Scientist: Our target is the thiol:disulfide interchange protein DsbA from Bordetella parapertussis: QGAQQYVNINPPMPSDTPGKIEVLEFFAYTCPHCAAIEPMVEDWAKTAPQDVVLKQVPIAFNAGMKPLQQLYYTLQALERPDLHPKVFTAIHTERKRLFDKKAMGEWAASQGVDRAKFDSVFDSFSVQTQVQRASQLAEAAHIDGTPAFAVGGRYMTSPVLAGNDYAGALKVVDQLIVQSRK

The starting binder is this nanobody: DVQLVESGGGLVQPGGSLRLSCAASGFTSRISTMGWFRQAPGKEREFIGAIGRYALSPFYAVSEWGRFTISRDNSKNTLYLQMNSLRPEDTAVYYCAAITRPPLFDEERVDYWGQGTLVTVSS

Predicted starting complex, target first:
């Protein structure tokens, strides 16, 4: 084995979940690699240890991606996390252009979400605060590509670092969880 | 510190292709995301696209029409721009850019600029 399959995060990131090891998955709905790894992350999460919590963090590489971050938090606030994988399918398989609030609201309505509630939550202070926090976390972890994983606020890995391998990235995450325990 | 040097610009006929390179030298371990901007005569500099050190794929400006492909070879510290189906309106000085603090890649965040390489697409 030649290259180390993770990088250190300096300074370490603060935790939002006291008493647990946070695994942050940085993603973007427009990223086809994020769409591809999504089922594997879902399966991985089902068997995660009790002292580990997965948090998904939507990122923006430019200002035009902010609505995609808002979409994620809106669906969470409306208690429709089941729609998360369907956003990936809509964009990458069905080729829908879900890139602004209007298109996103129309799509959410087609999925049984009350349109007026979607619109209100999308612009809410709560969603804006979560988007700001997501961007702060991505900057602190020095995220320059998706998907990427920060473990315990101290380590970052990705499919690139794990040898261009989605399953490999999740195995490195498992190793870093062990490394994060004192 | 970090130096970025573009090459590969020149004169090309409409419909032609051109590949630009940007070699990074110096303390390149600081670089996270590298990307391309261009500035046509009399216009403001515009973003083309960028790719992170640990990214599987680049991201592009929304106005990009799919004729340009960005790639990066980390072992050579080199960024590439493949331009196909070139048009006279693609005539511009093309600039390599790098940031040290991702994820946002916009002009005011750029830490290092290349000198630029001129691409002329003759009518």
């Amino acid at each position: 084995q030649g290259a180390q399959q993770y990088v250190n995060i300096n300074p370490p990131m603060p935790s939002d979940t006291p008493g647990k090891i946070e695994v942050l998955e940085f993603f973007a709905y427009t990223c086809p690699h994020c769409a591809a790894i999504e089922p594997m992350v879902e399966d991985w999460a089902k068997t995660a240890p009790q002292d580990v919590v997965l948090k998904q963090v939507p990122i923006a590489f430019n200002a035009g991606m902010k609505p995609l971050q808002q979409l994620y938090y809106t669906l969470q606030a409306l208690e429709r996390p089941d729609l998360h994988p369907k956003v990936f399918t809509a964009i990458h398989t069905e080729r829908k252009r879900l890139f602004d609030k209007k298109a996103m609201g129309e799509w959410a309505a087609s999925q049984g979400v009350d349109r007026a509630k979607f619109d209100s939550v999308f612009d809410s202070f709560s969603v804006q605060t979560q988007v700001q926090r997501a961007s702060q976390l991505a900057e602190a972890a020095h995220i320059d590509g998706t998907p990427a994983f920060a473990v315990g606020g101290r380590y970052m890995t990705s499919p690139v670092l794990a040898g261009n391998d989605y399953a490999g990235a999740l195995k490195v995450v498992d190793q870093l969880i062990v490394q994060s325990r004192k | 510190d970090v130096q970025l040097v573009e090459s590969g610009g020149g004169l090309v006929q409409p419909g032609g292709s051109l590949r630009l390179s940007c070699a990074a030298s110096g303390f390149t371990s600081r670089i996270s995301t590298m990307g391309w901007f261009r500035q046509a005569p009399g216009k403001e500099r515009e973003f083309i696209g960028a790719i992170g050190r640990y990214a599987l794929s680049p991201f592009y400006a929304v106005s990009e029409w799919g004729r340009f492909t960005i790639s990066r070879d980390n072992s050579k510290n080199t960024l590439y721009l493949q331009m196909n189906s070139l048009r006279p309106e693609d005539t511009a000085v093309y600039y390599c850019a790098a940031i040290t603090r991702p994820p946002l890649f916009d002009e005011e965040r750029v830490d290092y600029w290349g000198q630029g390489t001129l691409v002329t697409v003759s009518s």

How does it sit, numbering each chain sequentially?

Colleague: CDR2 hydrogen-bonds to DsbA's Asp144 and lies against its His33 and the helical Pro159, Val160 and Leu161. In CDR3, Pro102 and Pro103 rest on the target, while Phe105 pairs backbones with DsbA's Phe61. All these structures and outcomes are model predictions, untested by experiment.

Scientist: Taking that as our template, does Tyr54Phe/Ala55Gly cost us any binding?

Colleague: No, predicted binding holds, and the template stays. Phe54 keeps tyrosine's contacts with target Asp144 and Leu161, suggesting the hydroxyl is dispensable. Position 55 only grazes DsbA either way.

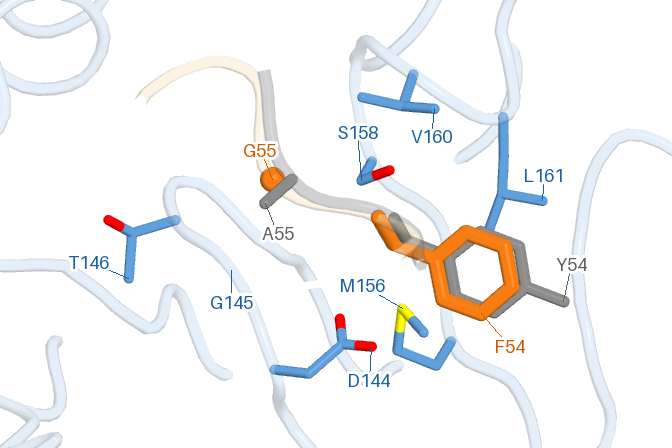
Tyr54Phe/Ala55Gly near target Asp144, Val160 and Leu161, with old side chains gray, new ones orange and target residues blue. Here and below, any dashes link polar atoms that lie close in one sampled model; the text counts only contacts that most of the models share.

Scientist: Were the binder to carry Arg30Ser/Tyr54Arg/Leu56Phe, how would it fare?

Colleague: Likely better, so this becomes the template. Arg54 adds a salt bridge to target Asp144 and a hydrogen bond to the His142 backbone. The larger Phe56 keeps leucine's partners and reaches target Tyr166. Charge pairing and broader packing may both help; position 30 makes no lasting contact.

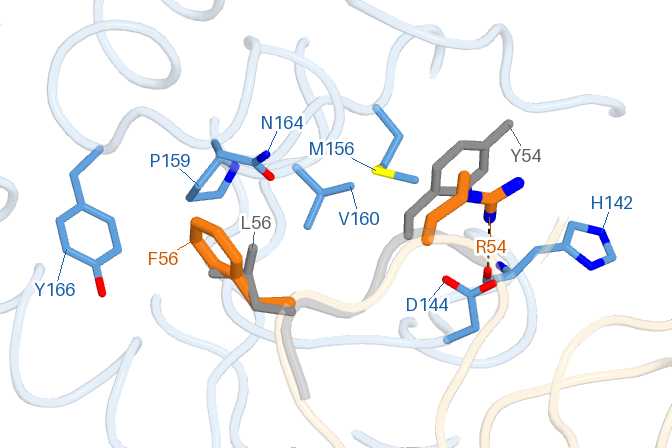
Tyr54Arg/Leu56Phe near target His142, Asp144 and Tyr166.

Scientist: Would I regret ordering Ser30Arg/Arg54Leu/Phe56Pro/Ile99Thr?

Colleague: Probably; predicted binding gets worse. Neutral Leu54 cannot keep the salt bridge, and compact Pro56 loses target Pro159, Asn164 and Tyr166. The other swaps lie off the interface.

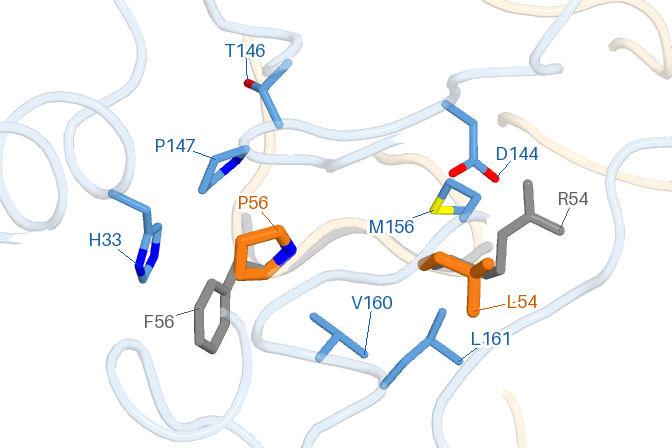
Arg54Leu/Phe56Pro near target His33, Asp144 and Val160.

Scientist: How does Ser32Tyr/Val110Ile affect recognition?

Colleague: Modelled recognition improves slightly, and both swaps carry forward. In CDR1, serine only brushes target Asp144, whereas tyrosine's ring lies against it and His142, which may explain the gain. Position 110 has no steady partner.

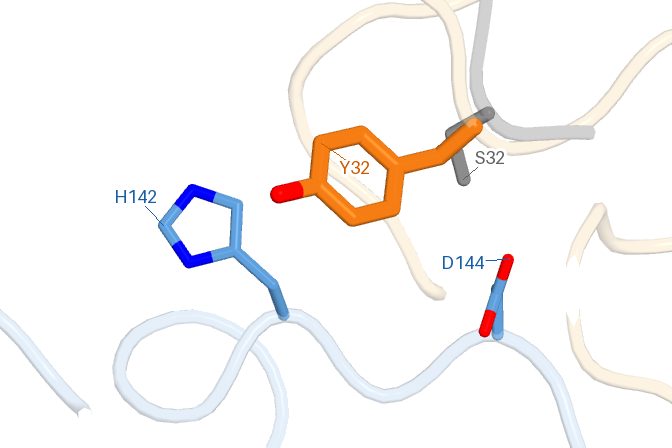
Ser32Tyr beside target His142 and Asp144.

Scientist: Is the Ala55Gly/Ile99Thr/Thr100Arg/Asp106Glu mutant a poorer binder?

Colleague: No, it is predicted to be slightly better and becomes the template. Glu106 keeps aspartate's hydrogen bond to the target's Ala63 backbone; the other new residues make no stable contact. The benefit may be indirect: binder Thr33 and Arg53 gain hydrogen bonds to target Asp144 and His142 respectively, although Tyr32 loses its packing.

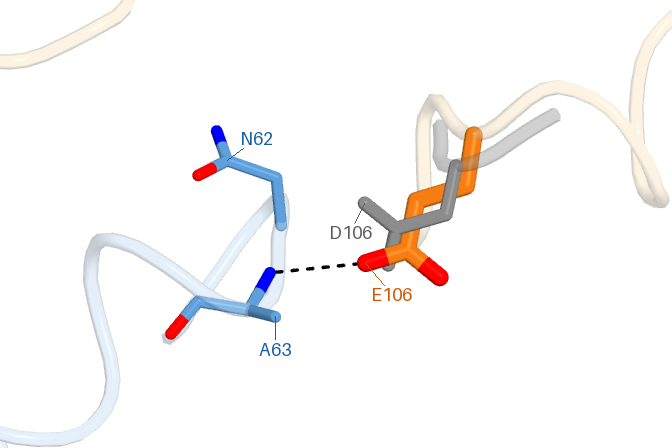
Asp106Glu beside target Asn62 and Ala63.

Scientist: Imagine the template with Ser30Ile/Phe56Ile/Pro58Phe/Arg109Thr. How would affinity compare?

Colleague: Expected affinity is far lower. Ile56 gains a backbone hydrogen bond but loses target Pro159, and Thr109 gives up CDR3's salt bridge to target Glu139. Phe58 reaching DsbA's His33 apparently cannot compensate.

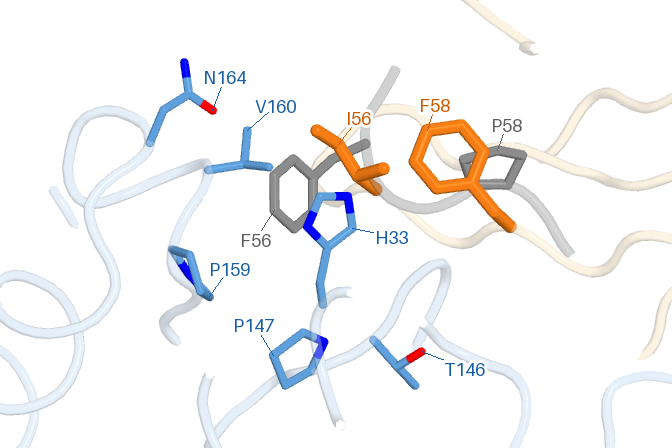
Phe56Ile/Pro58Phe near target His33, Thr146 and Pro159.

Scientist: Does Pro103Ile/Phe105Ser cost us anything?

Colleague: Yes, a great deal of predicted binding. In the template, Pro103 nestles against target Phe61, Ala138 and Glu139, and its rigid ring may set up Phe105's backbone pairing. The mutant cannot be placed reliably, so its contacts are unknown.

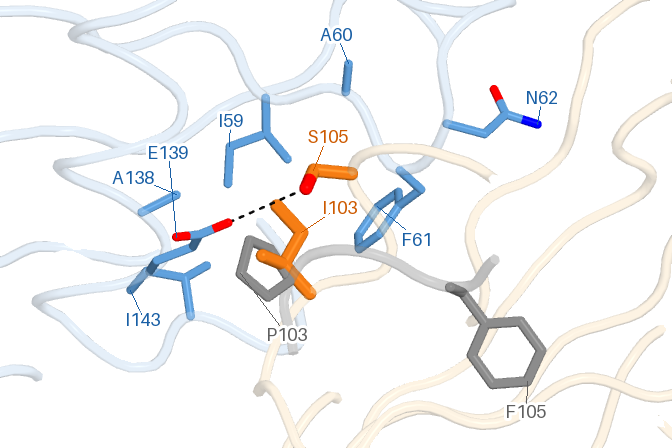
Pro103Ile/Phe105Ser with target Phe61, Ala138 and Glu139.

Scientist: How would a binder carrying Ser29Phe/Arg54Tyr/Phe56Tyr fare?

Colleague: Likely on par with the template, which stays. Arg54 by now lies against target Val160 and Leu161, nonpolar packing that tyrosine also supplies. Tyr56 keeps the ring contacts and adds a hydrogen bond to target His33. Phe29 finds no partner.

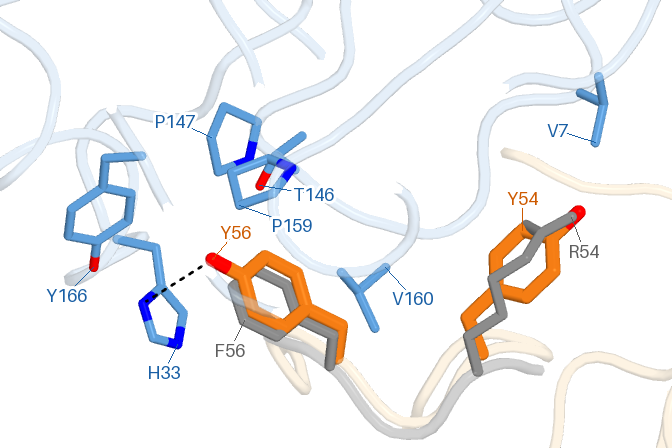
Arg54Tyr/Phe56Tyr near target His33, Pro159 and Val160.

Scientist: Is Pro103Val/Glu106His an order I'd regret?

Colleague: Probably; computed binding is far worse. Val103 loses all of proline's packing, and His106 drops the hydrogen bond to target Ala63. Either CDR3 swap could be responsible.

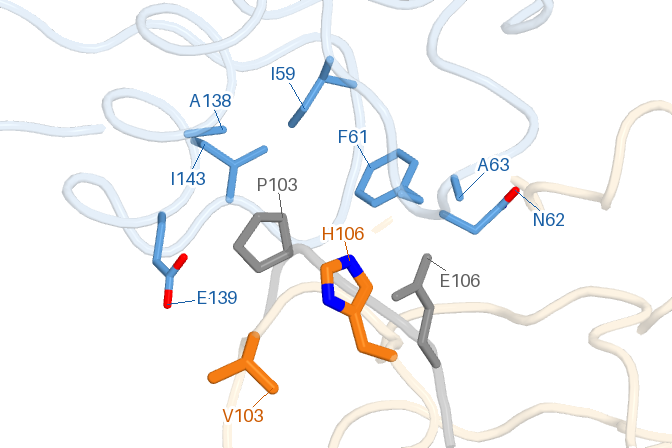
Pro103Val/Glu106His near target Phe61, Ala63 and Glu139.

Scientist: Help me understand what Arg54Trp/Ser57Asp/Glu106His does to recognition.

Colleague: It suffers greatly in the prediction. Trp54 gains backbone hydrogen bonds and Asp57 trades target Thr146 for His33, but His106 disengages and binder Arg53 loses its salt bridge to target Asp144. Those losses seem to dominate.

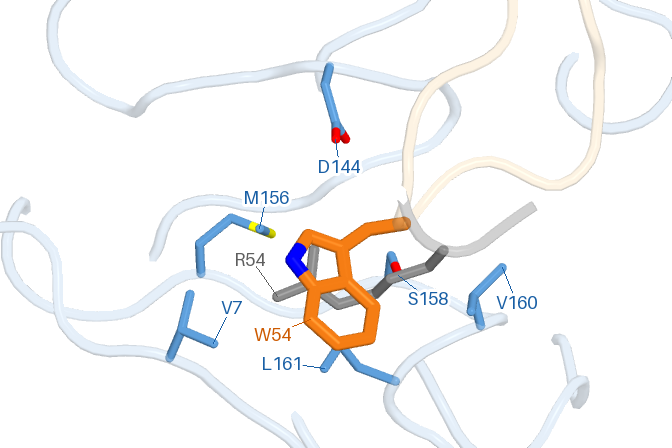
Arg54Trp near target Asp144, Ser158 and Leu161.

Scientist: Is Arg53Lys/Arg54Leu/Arg109Asn a poorer binder than the template?

Colleague: Yes, it is predicted to be poorer. Leu54 preserves the packing, but Lys53, though still positive, loses the salt bridge and the bond to target His142. Arginine's branched tip may serve both better. Asn109 also forfeits the bridge to target Glu139, so the blame may be shared.

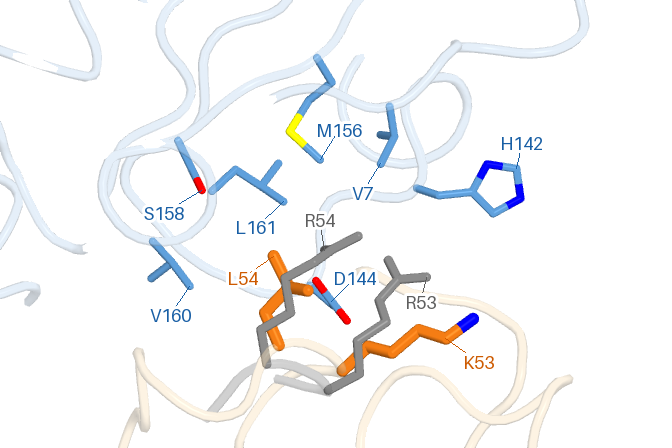
Arg53Lys/Arg54Leu near target His142, Asp144 and Leu161.

Scientist: Suppose the only difference is Ser29Phe/Arg54Tyr/Gly55Ala/Phe56Leu. What happens to affinity?

Colleague: Modelled affinity is lower. Tyr54 still finds nonpolar partners and Ala55 touches target Gly145, but Leu56 loses target His33 and Pro159, perhaps for want of a broad ring. Binder Ser57 also loses its bond to target Thr146.

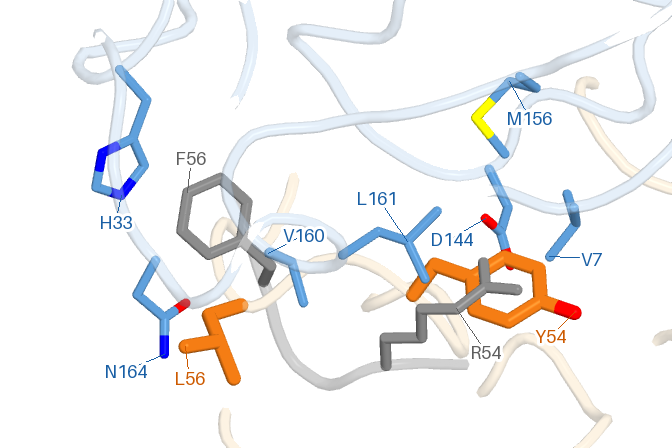
Arg54Tyr/Phe56Leu near target His33, Met156 and Val160.

Scientist: Is there a binding cost to Tyr32Ser/Thr33Ser/Arg54Tyr?

Colleague: Yes, a large predicted one. Ser32 and Tyr54 hydrogen-bond to target Asp144, but Ser33 loses threonine's bond there, and Arg53 loses its salt bridge. Contacts with that aspartate do not appear interchangeable.

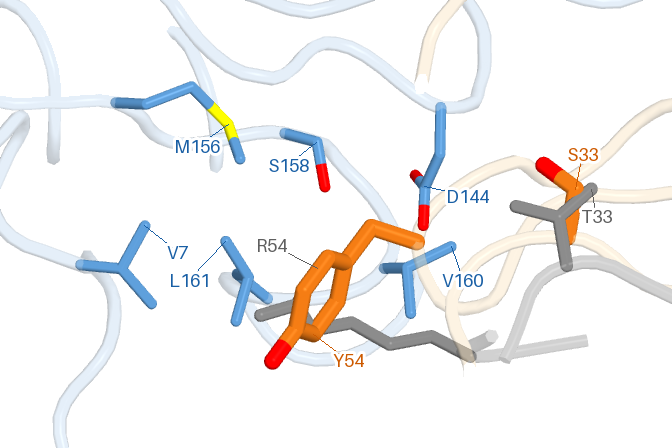
Thr33Ser/Arg54Tyr near target Asp144, Ser158 and Leu161.

Scientist: With Arg53Ser/Pro102Tyr/Arg109Asn, how would the binder do?

Colleague: Likely far worse. Ser53 keeps only a backbone bond, Tyr102 loses proline's contact with target His142, and Asn109 cannot pair charges with target Glu139. Binder Arg54 takes over the bridge to DsbA's Asp144 but leaves its nonpolar partners.

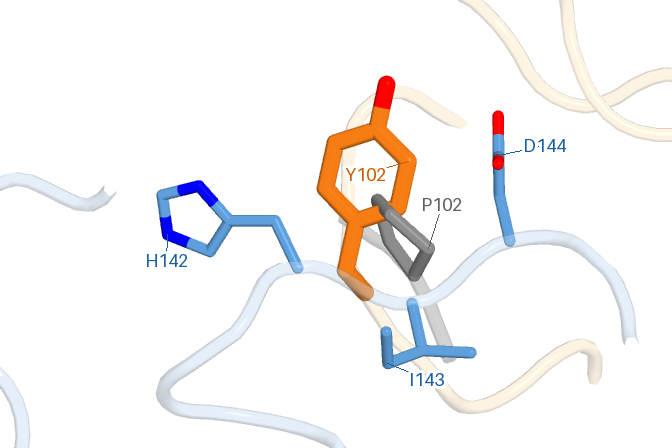
Pro102Tyr beside target His142, Ile143 and Asp144.

Scientist: Would ordering Tyr32Ser/Arg54Tyr/Gly55Ala/Phe56Pro be cause for regret?

Colleague: Probably; expected binding falls sharply. Tyr54 and Pro56 gain backbone bonds, but the former leaves target Val160 and Leu161 and the latter loses target Pro159. Binder Thr33 and Arg53 each lose a hydrogen bond too.

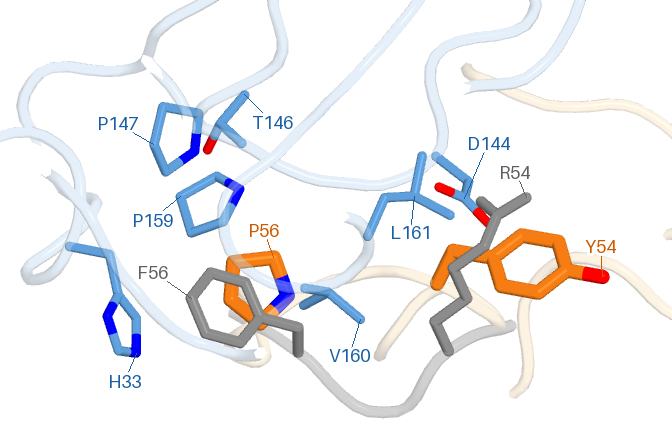
Arg54Tyr/Phe56Pro near target His33, Asp144 and Pro159.

Scientist: I wonder how Arg54Met/Glu106His/Arg109Asn affects recognition.

Colleague: Predicted recognition suffers badly. Met54 keeps the nonpolar packing, so polar losses are the likelier cause: His106 touches target Ala63 without hydrogen-bonding, and the salt bridges from binder positions 53 and 109 disappear.

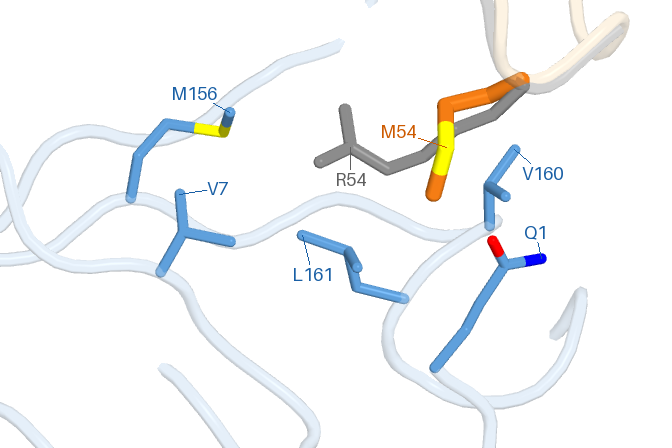
Arg54Met near target Gln1, Val160 and Leu161.

Scientist: Is Arg54Tyr/Phe56Tyr on its own a poorer binder?

Colleague: Yes, according to the prediction. Tyr56 bonds to the backbone of target Asn164 and Asp165, but binder Thr33 and Arg53 each lose a hydrogen bond. The same pair holds level alongside Ser29Phe, which makes no contact that would explain the difference.

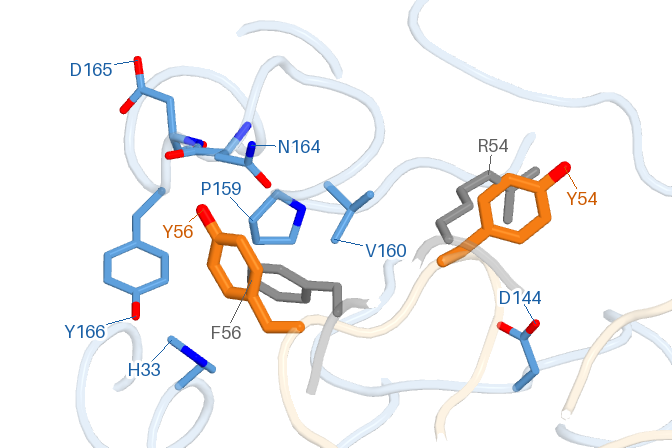
Arg54Tyr/Phe56Tyr near target Asp144, Asn164 and Asp165.

Scientist: Which design comes out best overall?

Colleague: The template carrying Arg30Ser/Ser32Tyr/Tyr54Arg/Ala55Gly/Leu56Phe/Ile99Thr/Thr100Arg/Asp106Glu/Val110Ile. It is predicted to bind far better than the starting design, with a confidently modelled interface.

Its sequence is: DVQLVESGGGLVQPGGSLRLSCAASGFTSSIYTMGWFRQAPGKEREFIGAIGRRGFSPFYAVSEWGRFTISRDNSKNTLYLQMNSLRPEDTAVYYCAATRRPPLFEEERIDYWGQGTLVTVSS

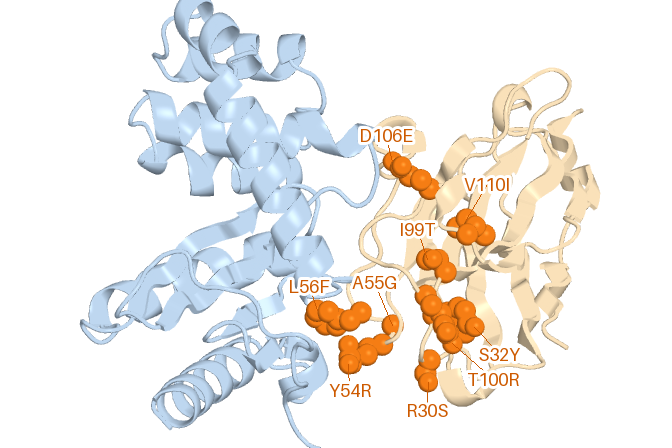
The final complex, with DsbA pale blue, the binder pale orange and side chains that differ from the start as orange spheres.

Scientist: So what does this target want from a binder?

Colleague: The predictions favor polar partners for DsbA's loop around Asp144, supplied by binder Thr33 and Arg53, and a positive Arg109 opposite target Glu139. They favor an aromatic ring at binder position 56, preferably phenylalanine, over target His33, Pro159 and Val160. Several side chains can pack at position 54, though no mutant replacing its arginine comes out ahead.

In CDR3, they favor prolines at 102 and 103, the backbone pairing at 105, and an acidic residue at 106 to bond with target Ala63. The framework contributes too, with Phe47 against target Asn62, and Val62 and Trp65 against target Phe99.

They argue against proline or aliphatic residues at binder position 56, histidine at 106, and replacing Arg53, Pro103 or Arg109. Because swaps come in groups, these preferences are inferences. The recurring warning is that new contacts elsewhere do not seem to repay disturbing the network around DsbA's Asp144.